Mutating a minibinder against a bacterial repeat protein

The target was a bacterial repeat protein of the TIGR04076 family, or possibly one domain of it.

Target sequence: MKKKNVTIILRERRGACACHRGHQVGDRFDYASERGKLCPLAMHVAFPYIDIIRYGGEAPRVRDGRILFSCPDPDVLNIFELVPEEQPDDQE

Starting binder: SMSEAEKERMREYLLEFLDYLFAYLRGVIKEFKRAVENGASEEKVRKALNFILRAIDYIKEDIEQLRKVNQ

Modelled complex:
Amino acid sequence: MKKKNVTIILRERRGACACHRGHQVGDRFDYASERGKLCPLAMHVAFPYIDIIRYGGEAPRVRDGRILFSCPDPDVLNIFELVPEEQPDDQE
Amino acid sequence: SMSEAEKERMREYLLEFLDYLFAYLRGVIKEFKRAVENGASEEKVRKALNFILRAIDYIKEDIEQLRKVNQ
Repeated sequence: MKKKNVTIILRERRGACACHRGHQVGDRFDYASERGKLCPLAMHVAFPYIDIIRYGGEAPRVRDGRILFSCPDPDVLNIFELVPEEQPDDQE
Repeated sequence: SMSEAEKERMREYLLEFLDYLFAYLRGVIKEFKRAVENGASEEKVRKALNFILRAIDYIKEDIEQLRKVNQ
């Protein structure tokens, strides 16, 4: 089974408080090459979803064709999107 | 009362997260070094050091869970 890479994108912050790690809307995190840059608590939430995606499974919940999750800090509520890489054979 | 298969899956997860935590630790150490090199305020340097301490706590917790799985 081939493992897909995933990009994690911070799309929105719904809470009143700034992220302790200083993550800003628009920040992007490449799962394979940028290890350790995303807050570990948010990464902990992301792992089950990323694991499913990397082994070719279907995410358990998709909203408008997008895979979303939030950080666990209820005062921050950073909303992240998981964007799987396109297959390499799509390129010319 | 986890099965052997469930223990193996949990072990794999904990090891993957542990690898992530070491990468995180390397990153917050770099941030601390940069803060010192740039002459950041004492408060900013202290906050950067606290991120290192917290990363170590996360690593300790992950290892403790690994220990429990291997009992």

Every structure and binding effect described here was predicted by computation, not measured.

In the first trial, binding with Ala23Trp was predicted to worsen. Neither the starting design nor this variant could be placed reliably on the target, so there were no contacts to explain why a bulky ring in the first helix did harm. The starting design remained the best design so far.

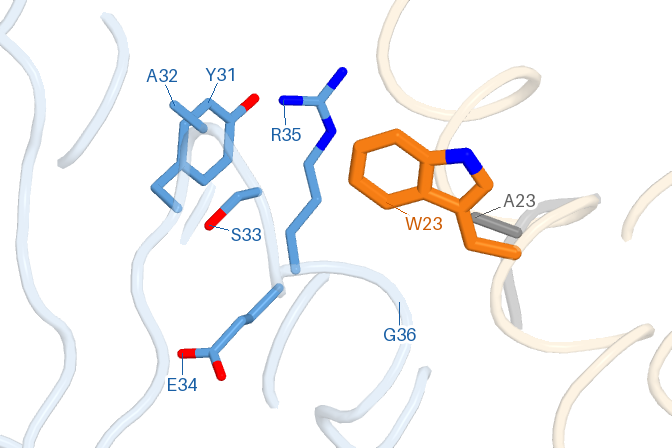
Ala23Trp near target Tyr31, Arg35 and Gly36, with the old side chain in gray, the new one in orange and target residues in blue. Dashes in these pictures mark polar contacts in a single prediction; the text counts only contacts that most of the models share.

Introducing Phe51Leu into the binder left its predicted affinity about the same. The mutation exchanged one hydrophobic side chain for another in the second helix. The binding position stayed uncertain, and the change was not kept.

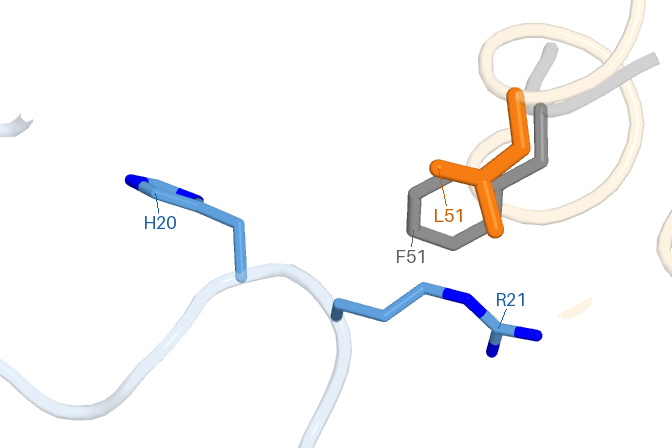
Phe51Leu with target His20 and Arg21.

Next came Glu16Gln, and the computed verdict was neutral. It removed a negative charge from the first helix and was also set aside. With the complex still undefined, this said little about what the charge might do at an interface.

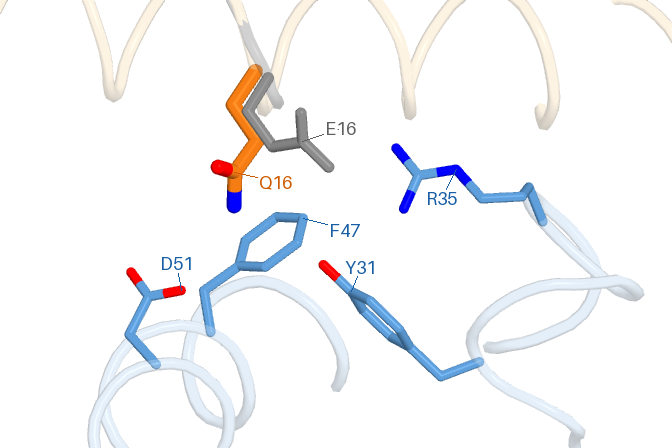
Glu16Gln with target Tyr31, Arg35, Phe47 and Asp51.

By the model's reckoning, the Gly27His variant was a far stronger binder than the starting design. A well-defined complex appeared, with His27 in the first helix resting against target Gly36 and Lys37. Glycine in the target leaves room for a ring to approach the backbone, and replacing the binder's own glycine may also have steadied its helix. This became the best design so far.

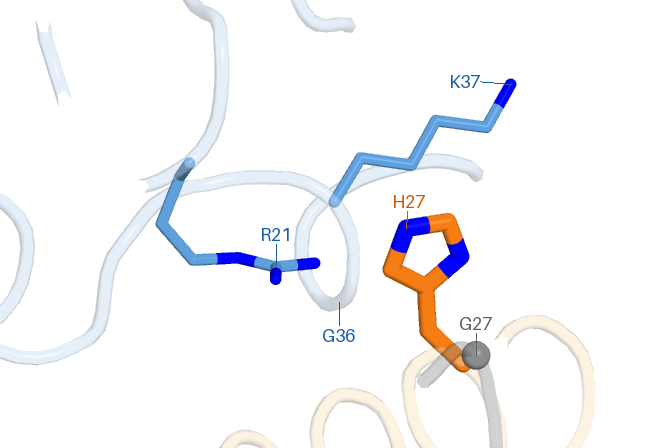
Gly27His with target Arg21, Gly36 and Lys37.

With Glu12Gln + Glu16Phe + Tyr20Gly, the modelled interaction was severely undermined. Binder Glu12 had hydrogen-bonded to target Tyr55. Glu16 had formed salt bridges with target Lys3 and Arg54, hydrogen-bonded to Tyr55 and packed against Phe47, though it lay close to the like charge of target Asp51. Binder Tyr20 had covered target Arg35, Gly36, Pro40 and Met43 and hydrogen-bonded to the backbone of Leu38. The variant had no dependable binding position and was dropped. Losing both the charges and the tyrosine ring could explain that, but their effects could not be separated.

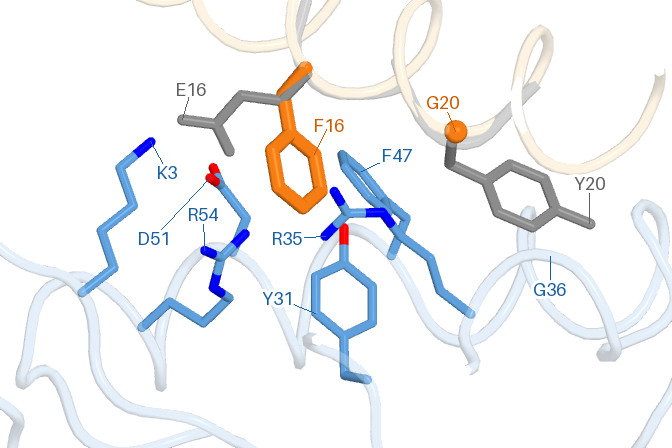
Glu16Phe and Tyr20Gly laid onto the earlier design's pose, with target Lys3, Arg35, Gly36, Phe47 and Arg54.

Binding with Glu12Gly + Phe17Leu + Ala23Lys was predicted to worsen sharply. Binder Phe17 had sat against target Met43, His44 and Phe47, a helical surface well suited to an aromatic ring. The mutations shrank that side chain, removed Glu12's partner group for target Tyr55, and put a positive charge where Ala23 had grazed target Arg35 and Gly36. Any of these might have cost the variant its defined position, and none was kept.

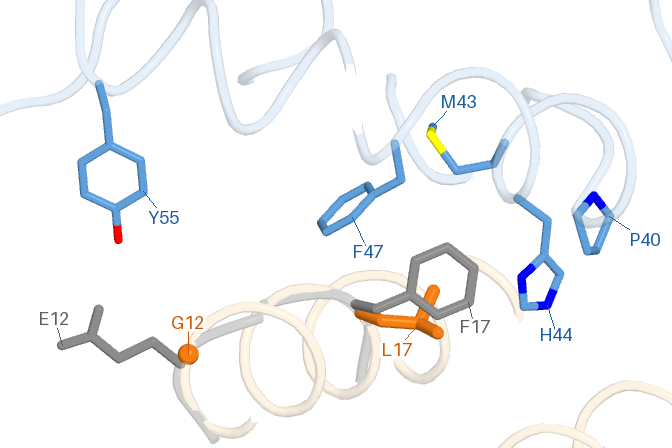
Phe17Leu and Glu12Gly laid onto the earlier design's pose, with target Met43, His44, Phe47 and Tyr55.

Introducing Tyr13Trp + Glu16Met + Phe17Leu greatly decreased the predicted affinity. All three original side chains had packed against target Phe47, and methionine could not reproduce the salt bridges of Glu16. The variant could not be placed with confidence and was discarded. Phe17Leu had now appeared in two unfavorable combinations, which made it a suspect.

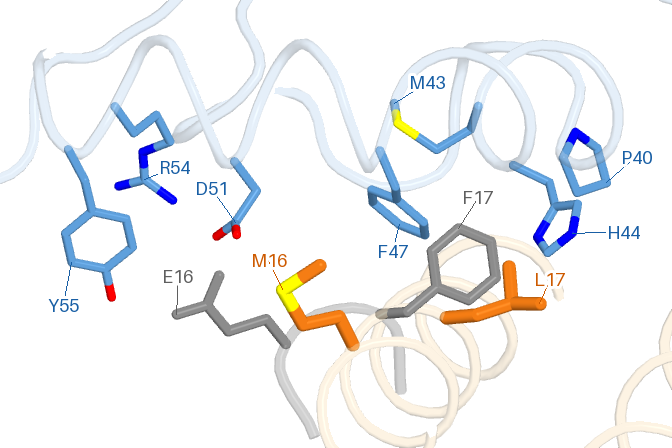
Glu16Met and Phe17Leu with target Met43, His44, Phe47 and Arg54.

For Asp19Leu + Tyr20Phe + Lys68Glu, the computed verdict was neutral. Binder Phe20 covered the same target residues as the tyrosine, without the hydrogen bond to Leu38, suggesting that the ring mattered more than the hydroxyl. Leu19 only brushed target Arg35, where Asp19 had made a salt bridge, but binder Glu16 took up that pairing, perhaps compensating, and left target Lys3 and Asp51. Position 68 had no lasting contact either way. The Gly27His design remained the best so far.

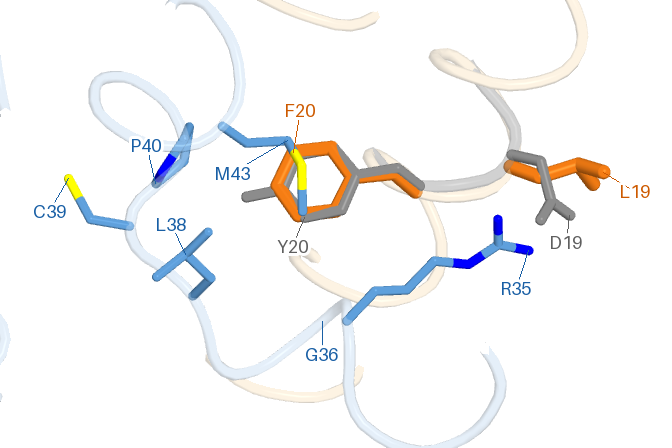
Tyr20Phe and Asp19Leu with target Arg35, Gly36, Leu38, Pro40 and Met43.

The model rated the Phe17Met variant a weaker binder than the best design so far. Methionine still reached target Met43, His44 and Phe47 and added Pro40, from which binder Tyr20 withdrew. Elsewhere, binder Tyr13 gained a hydrogen bond to target His44 and Tyr58 met target Leu41, while Glu16 lost target Lys3. The contacts alone did not explain the loss, though a flexible chain may fit this surface less snugly than a flat ring. Phe17 stayed.

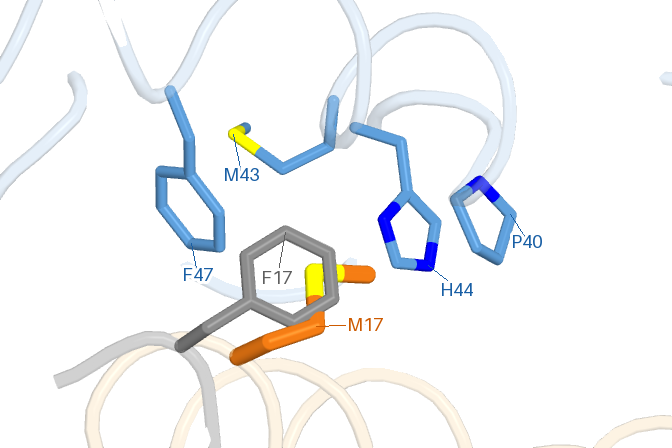
Phe17Met with target Pro40, Met43, His44 and Phe47.

Under Ala40Glu, the predicted interaction was essentially undisturbed. This position lay in the loop between the binder's helices and made no steady contact with either side chain. Binder Phe51 picked up packing against target His20 to no evident benefit, and the mutation was left behind.

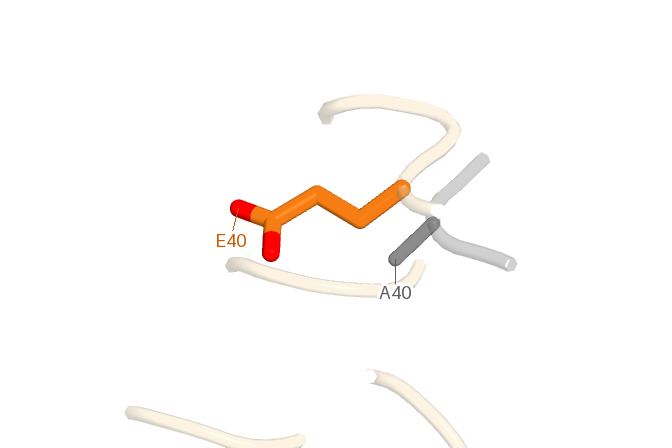
Ala40Glu, with no target residue close enough to be drawn.

Binding with Glu16Val + Phe17Tyr + Tyr24Phe was computed to worsen greatly. Valine gave up the salt bridges of Glu16 and is a poor helix former. Tyr17 brought a hydroxyl to the largely nonpolar patch around target Met43 and Phe47, while position 24 lost one from the ring that had lain on target Gly36 and Pro40. No reliable complex remained to show which mattered, and all three were dropped.

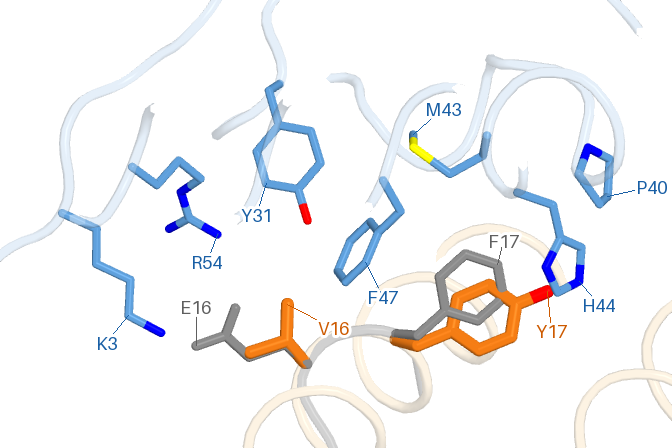
Phe17Tyr and Glu16Val laid onto the earlier design's pose, with target Lys3, Met43, His44, Phe47 and Arg54.

Introducing Arg9Gln + Asp19Asn + Tyr20Arg sharply lowered the predicted affinity. Binder Arg9 had made no steady contact, but the other mutations removed the acid paired with target Arg35 and replaced the ring beside it with a positive charge. Repulsion and lost packing were plausible reasons why the variant found no settled position. It was not kept.

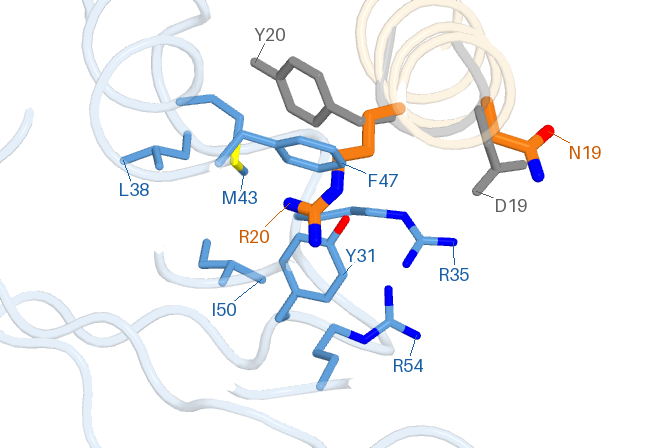
Tyr20Arg and Asp19Asn laid onto the earlier design's pose, with target Arg35, Leu38, Met43 and Arg54.

For Tyr13Ser + Asp19Leu + Tyr20Ile, the computed verdict was a large loss. The binding position again became uncertain, and the variant was discarded. Leu19 had been tolerated alongside Phe20, so suspicion fell on the two lost rings. Serine was probably too small to replace Tyr13 against target Phe47, and branched isoleucine may not have spanned the surface from target Arg35 to Met43.

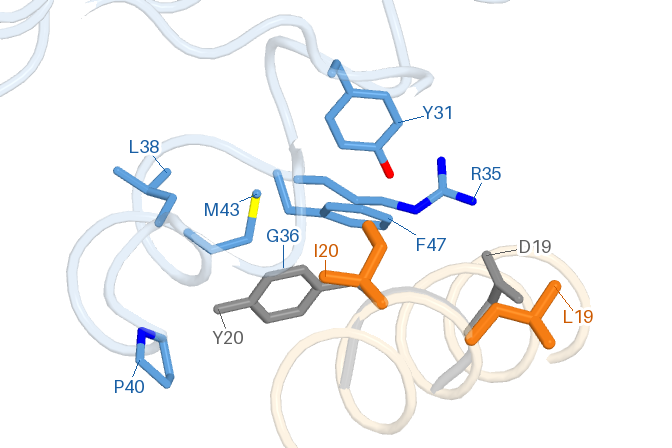
Tyr20Ile and Asp19Leu laid onto the earlier design's pose, with target Arg35, Gly36, Pro40 and Met43.

By the model's reckoning, the Phe17Leu variant was a far weaker binder than the best design so far. Leucine kept contact with target Phe47 but lost Met43 and His44, and new bonds from binder Glu16 to target Tyr31 and Arg35 did not make up the difference. This mutation alone could therefore have accounted for the two earlier losses that included it. Taken with the milder cost of methionine, it suggested that the site needed both the reach and the flat face of phenylalanine, which was retained.

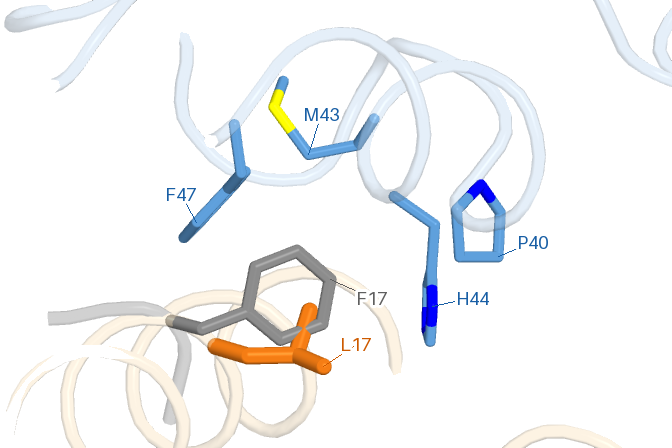
Phe17Leu with target Pro40, Met43, His44 and Phe47.

With Tyr13Gln + Tyr20Arg + Glu31Met, the modelled interaction was badly undermined. The mutations removed the binder's rings at 13 and 20 from target Phe47 and the surface around Pro40, along with the acid that paired binder Glu31 with target Arg21. The variant could not be positioned reliably and was dropped. Every nonaromatic replacement at position 20 had now accompanied a large loss, though always alongside other mutations.

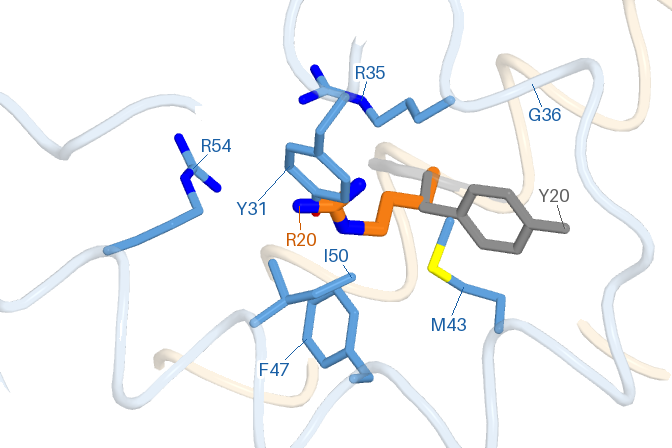
Tyr20Arg laid onto the earlier design's pose, with target Arg35, Gly36, Met43 and Phe47.

Binding with Arg46Lys + Phe51Asp + Leu53Tyr was predicted to improve. All three lay in the second helix, but only position 51 made steady contact. Where phenylalanine had leaned on target Arg21, aspartate formed a salt bridge with it. That was the likeliest source of the gain, although it was not tested alone. Binder Glu16 also moved from target Lys3 and Asp51 toward Tyr31 and Arg35, while binder Asp19 lost its salt bridge to Arg35. The three mutations joined Gly27His in the best design so far.

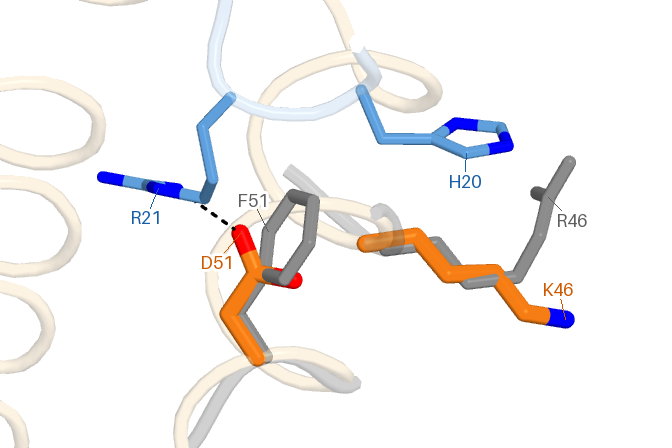
Phe51Asp and Arg46Lys with target His20 and Arg21.

Introducing Glu16Ser + Tyr24Thr + His27Asn greatly reduced the predicted affinity. Serine could not bridge target Arg35 and Arg54 as Glu16 had, and the other mutations took away the rings lying on target Gly36, Lys37 and Pro40. The variant lost its defined position, presumably because the shorter side chains gave up too much pairing and packing. None was carried forward.

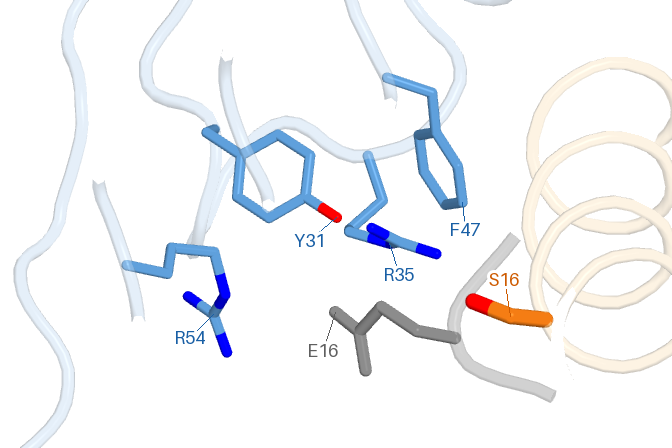
Glu16Ser with target Tyr31, Arg35, Phe47 and Arg54.

For Glu31Ser, the computed verdict was neutral. The binder lost a salt bridge to target Arg21, and serine made no lasting contact in its place. Binder Asp51 already paired with that arginine, which may have made the glutamate dispensable. With nothing gained, Glu31 stayed.

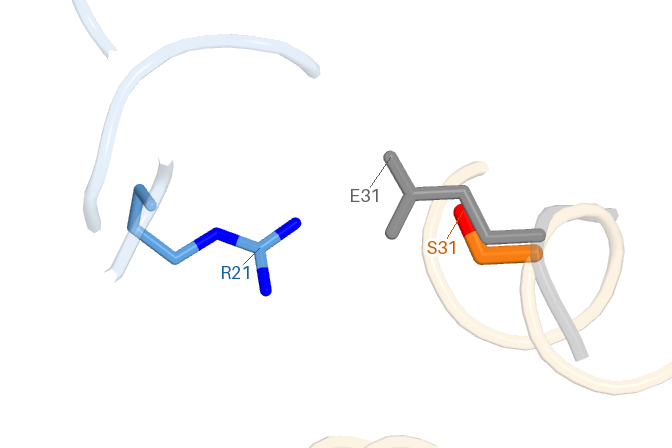
Glu31Ser with target Arg21.

The model rated the Ser1Asn + Lys47Ser + Asp62Gln variant a stronger binder than the best design so far. Binder Lys47, in the second helix, had hydrogen-bonded to the backbone of target His20 but held its positive charge close to Arg21. Serine only grazed His20 and removed that like-charge pairing. Since positions 1 and 62 made no steady contact, relief of repulsion seemed the best explanation, though the mutations were not separated. All three were kept.

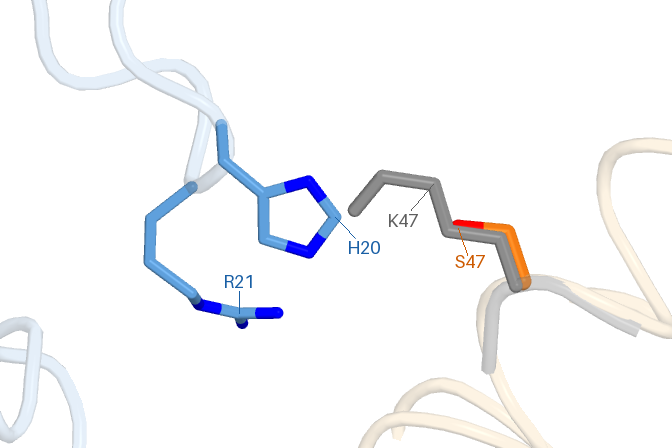
Lys47Ser with target His20 and Arg21.

That design was the best overall, carrying Ser1Asn + Gly27His + Arg46Lys + Lys47Ser + Phe51Asp + Leu53Tyr + Asp62Gln. It had a confidently modelled interface and was predicted to bind far better than the starting design.

Final binder: NMSEAEKERMREYLLEFLDYLFAYLRHVIKEFKRAVENGASEEKVKSALNDIYRAIDYIKEQIEQLRKVNQ

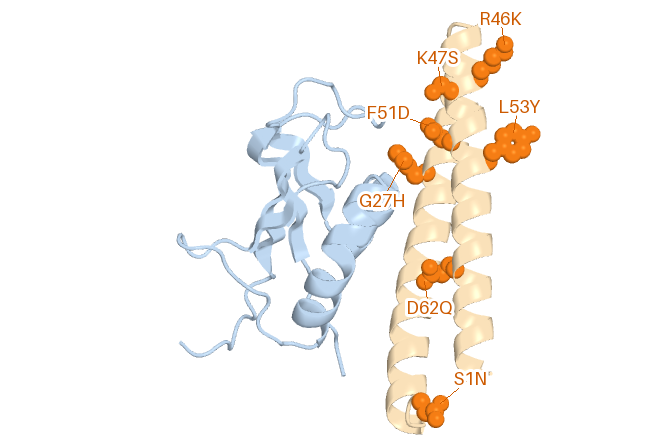
The final complex, with the target in pale blue, the binder in pale orange and side chains that differ from the start as orange spheres.

For this target, the predictions favored a row of rings along the binder's first helix: Tyr13 on target Phe47 and Asp51, Phe17 on Met43, His44 and Phe47, tyrosine or phenylalanine at 20 across Arg35, Gly36, Pro40 and Met43, Tyr24 on Arg21, Gly36 and Pro40, and His27 on Gly36 and Lys37. Single mutations supported Phe17 and His27, while the case for the others rested on combinations and contacts. In the second helix, binder Tyr58 added packing on target Pro40, and binder Arg54 hydrogen-bonded to target His20.

Around those rings, the predictions favored acids facing the target's arginines: binder Glu16 for target Arg35 and Arg54, and binder Asp51 for target Arg21, with Glu31 apparently optional beside it. A small, uncharged side chain seemed to suit binder position 47. The things they suggested avoiding were glycine at 27, aliphatic replacements for Phe17, a nonaromatic residue at 20, and positive charge next to target Arg21 or Arg35.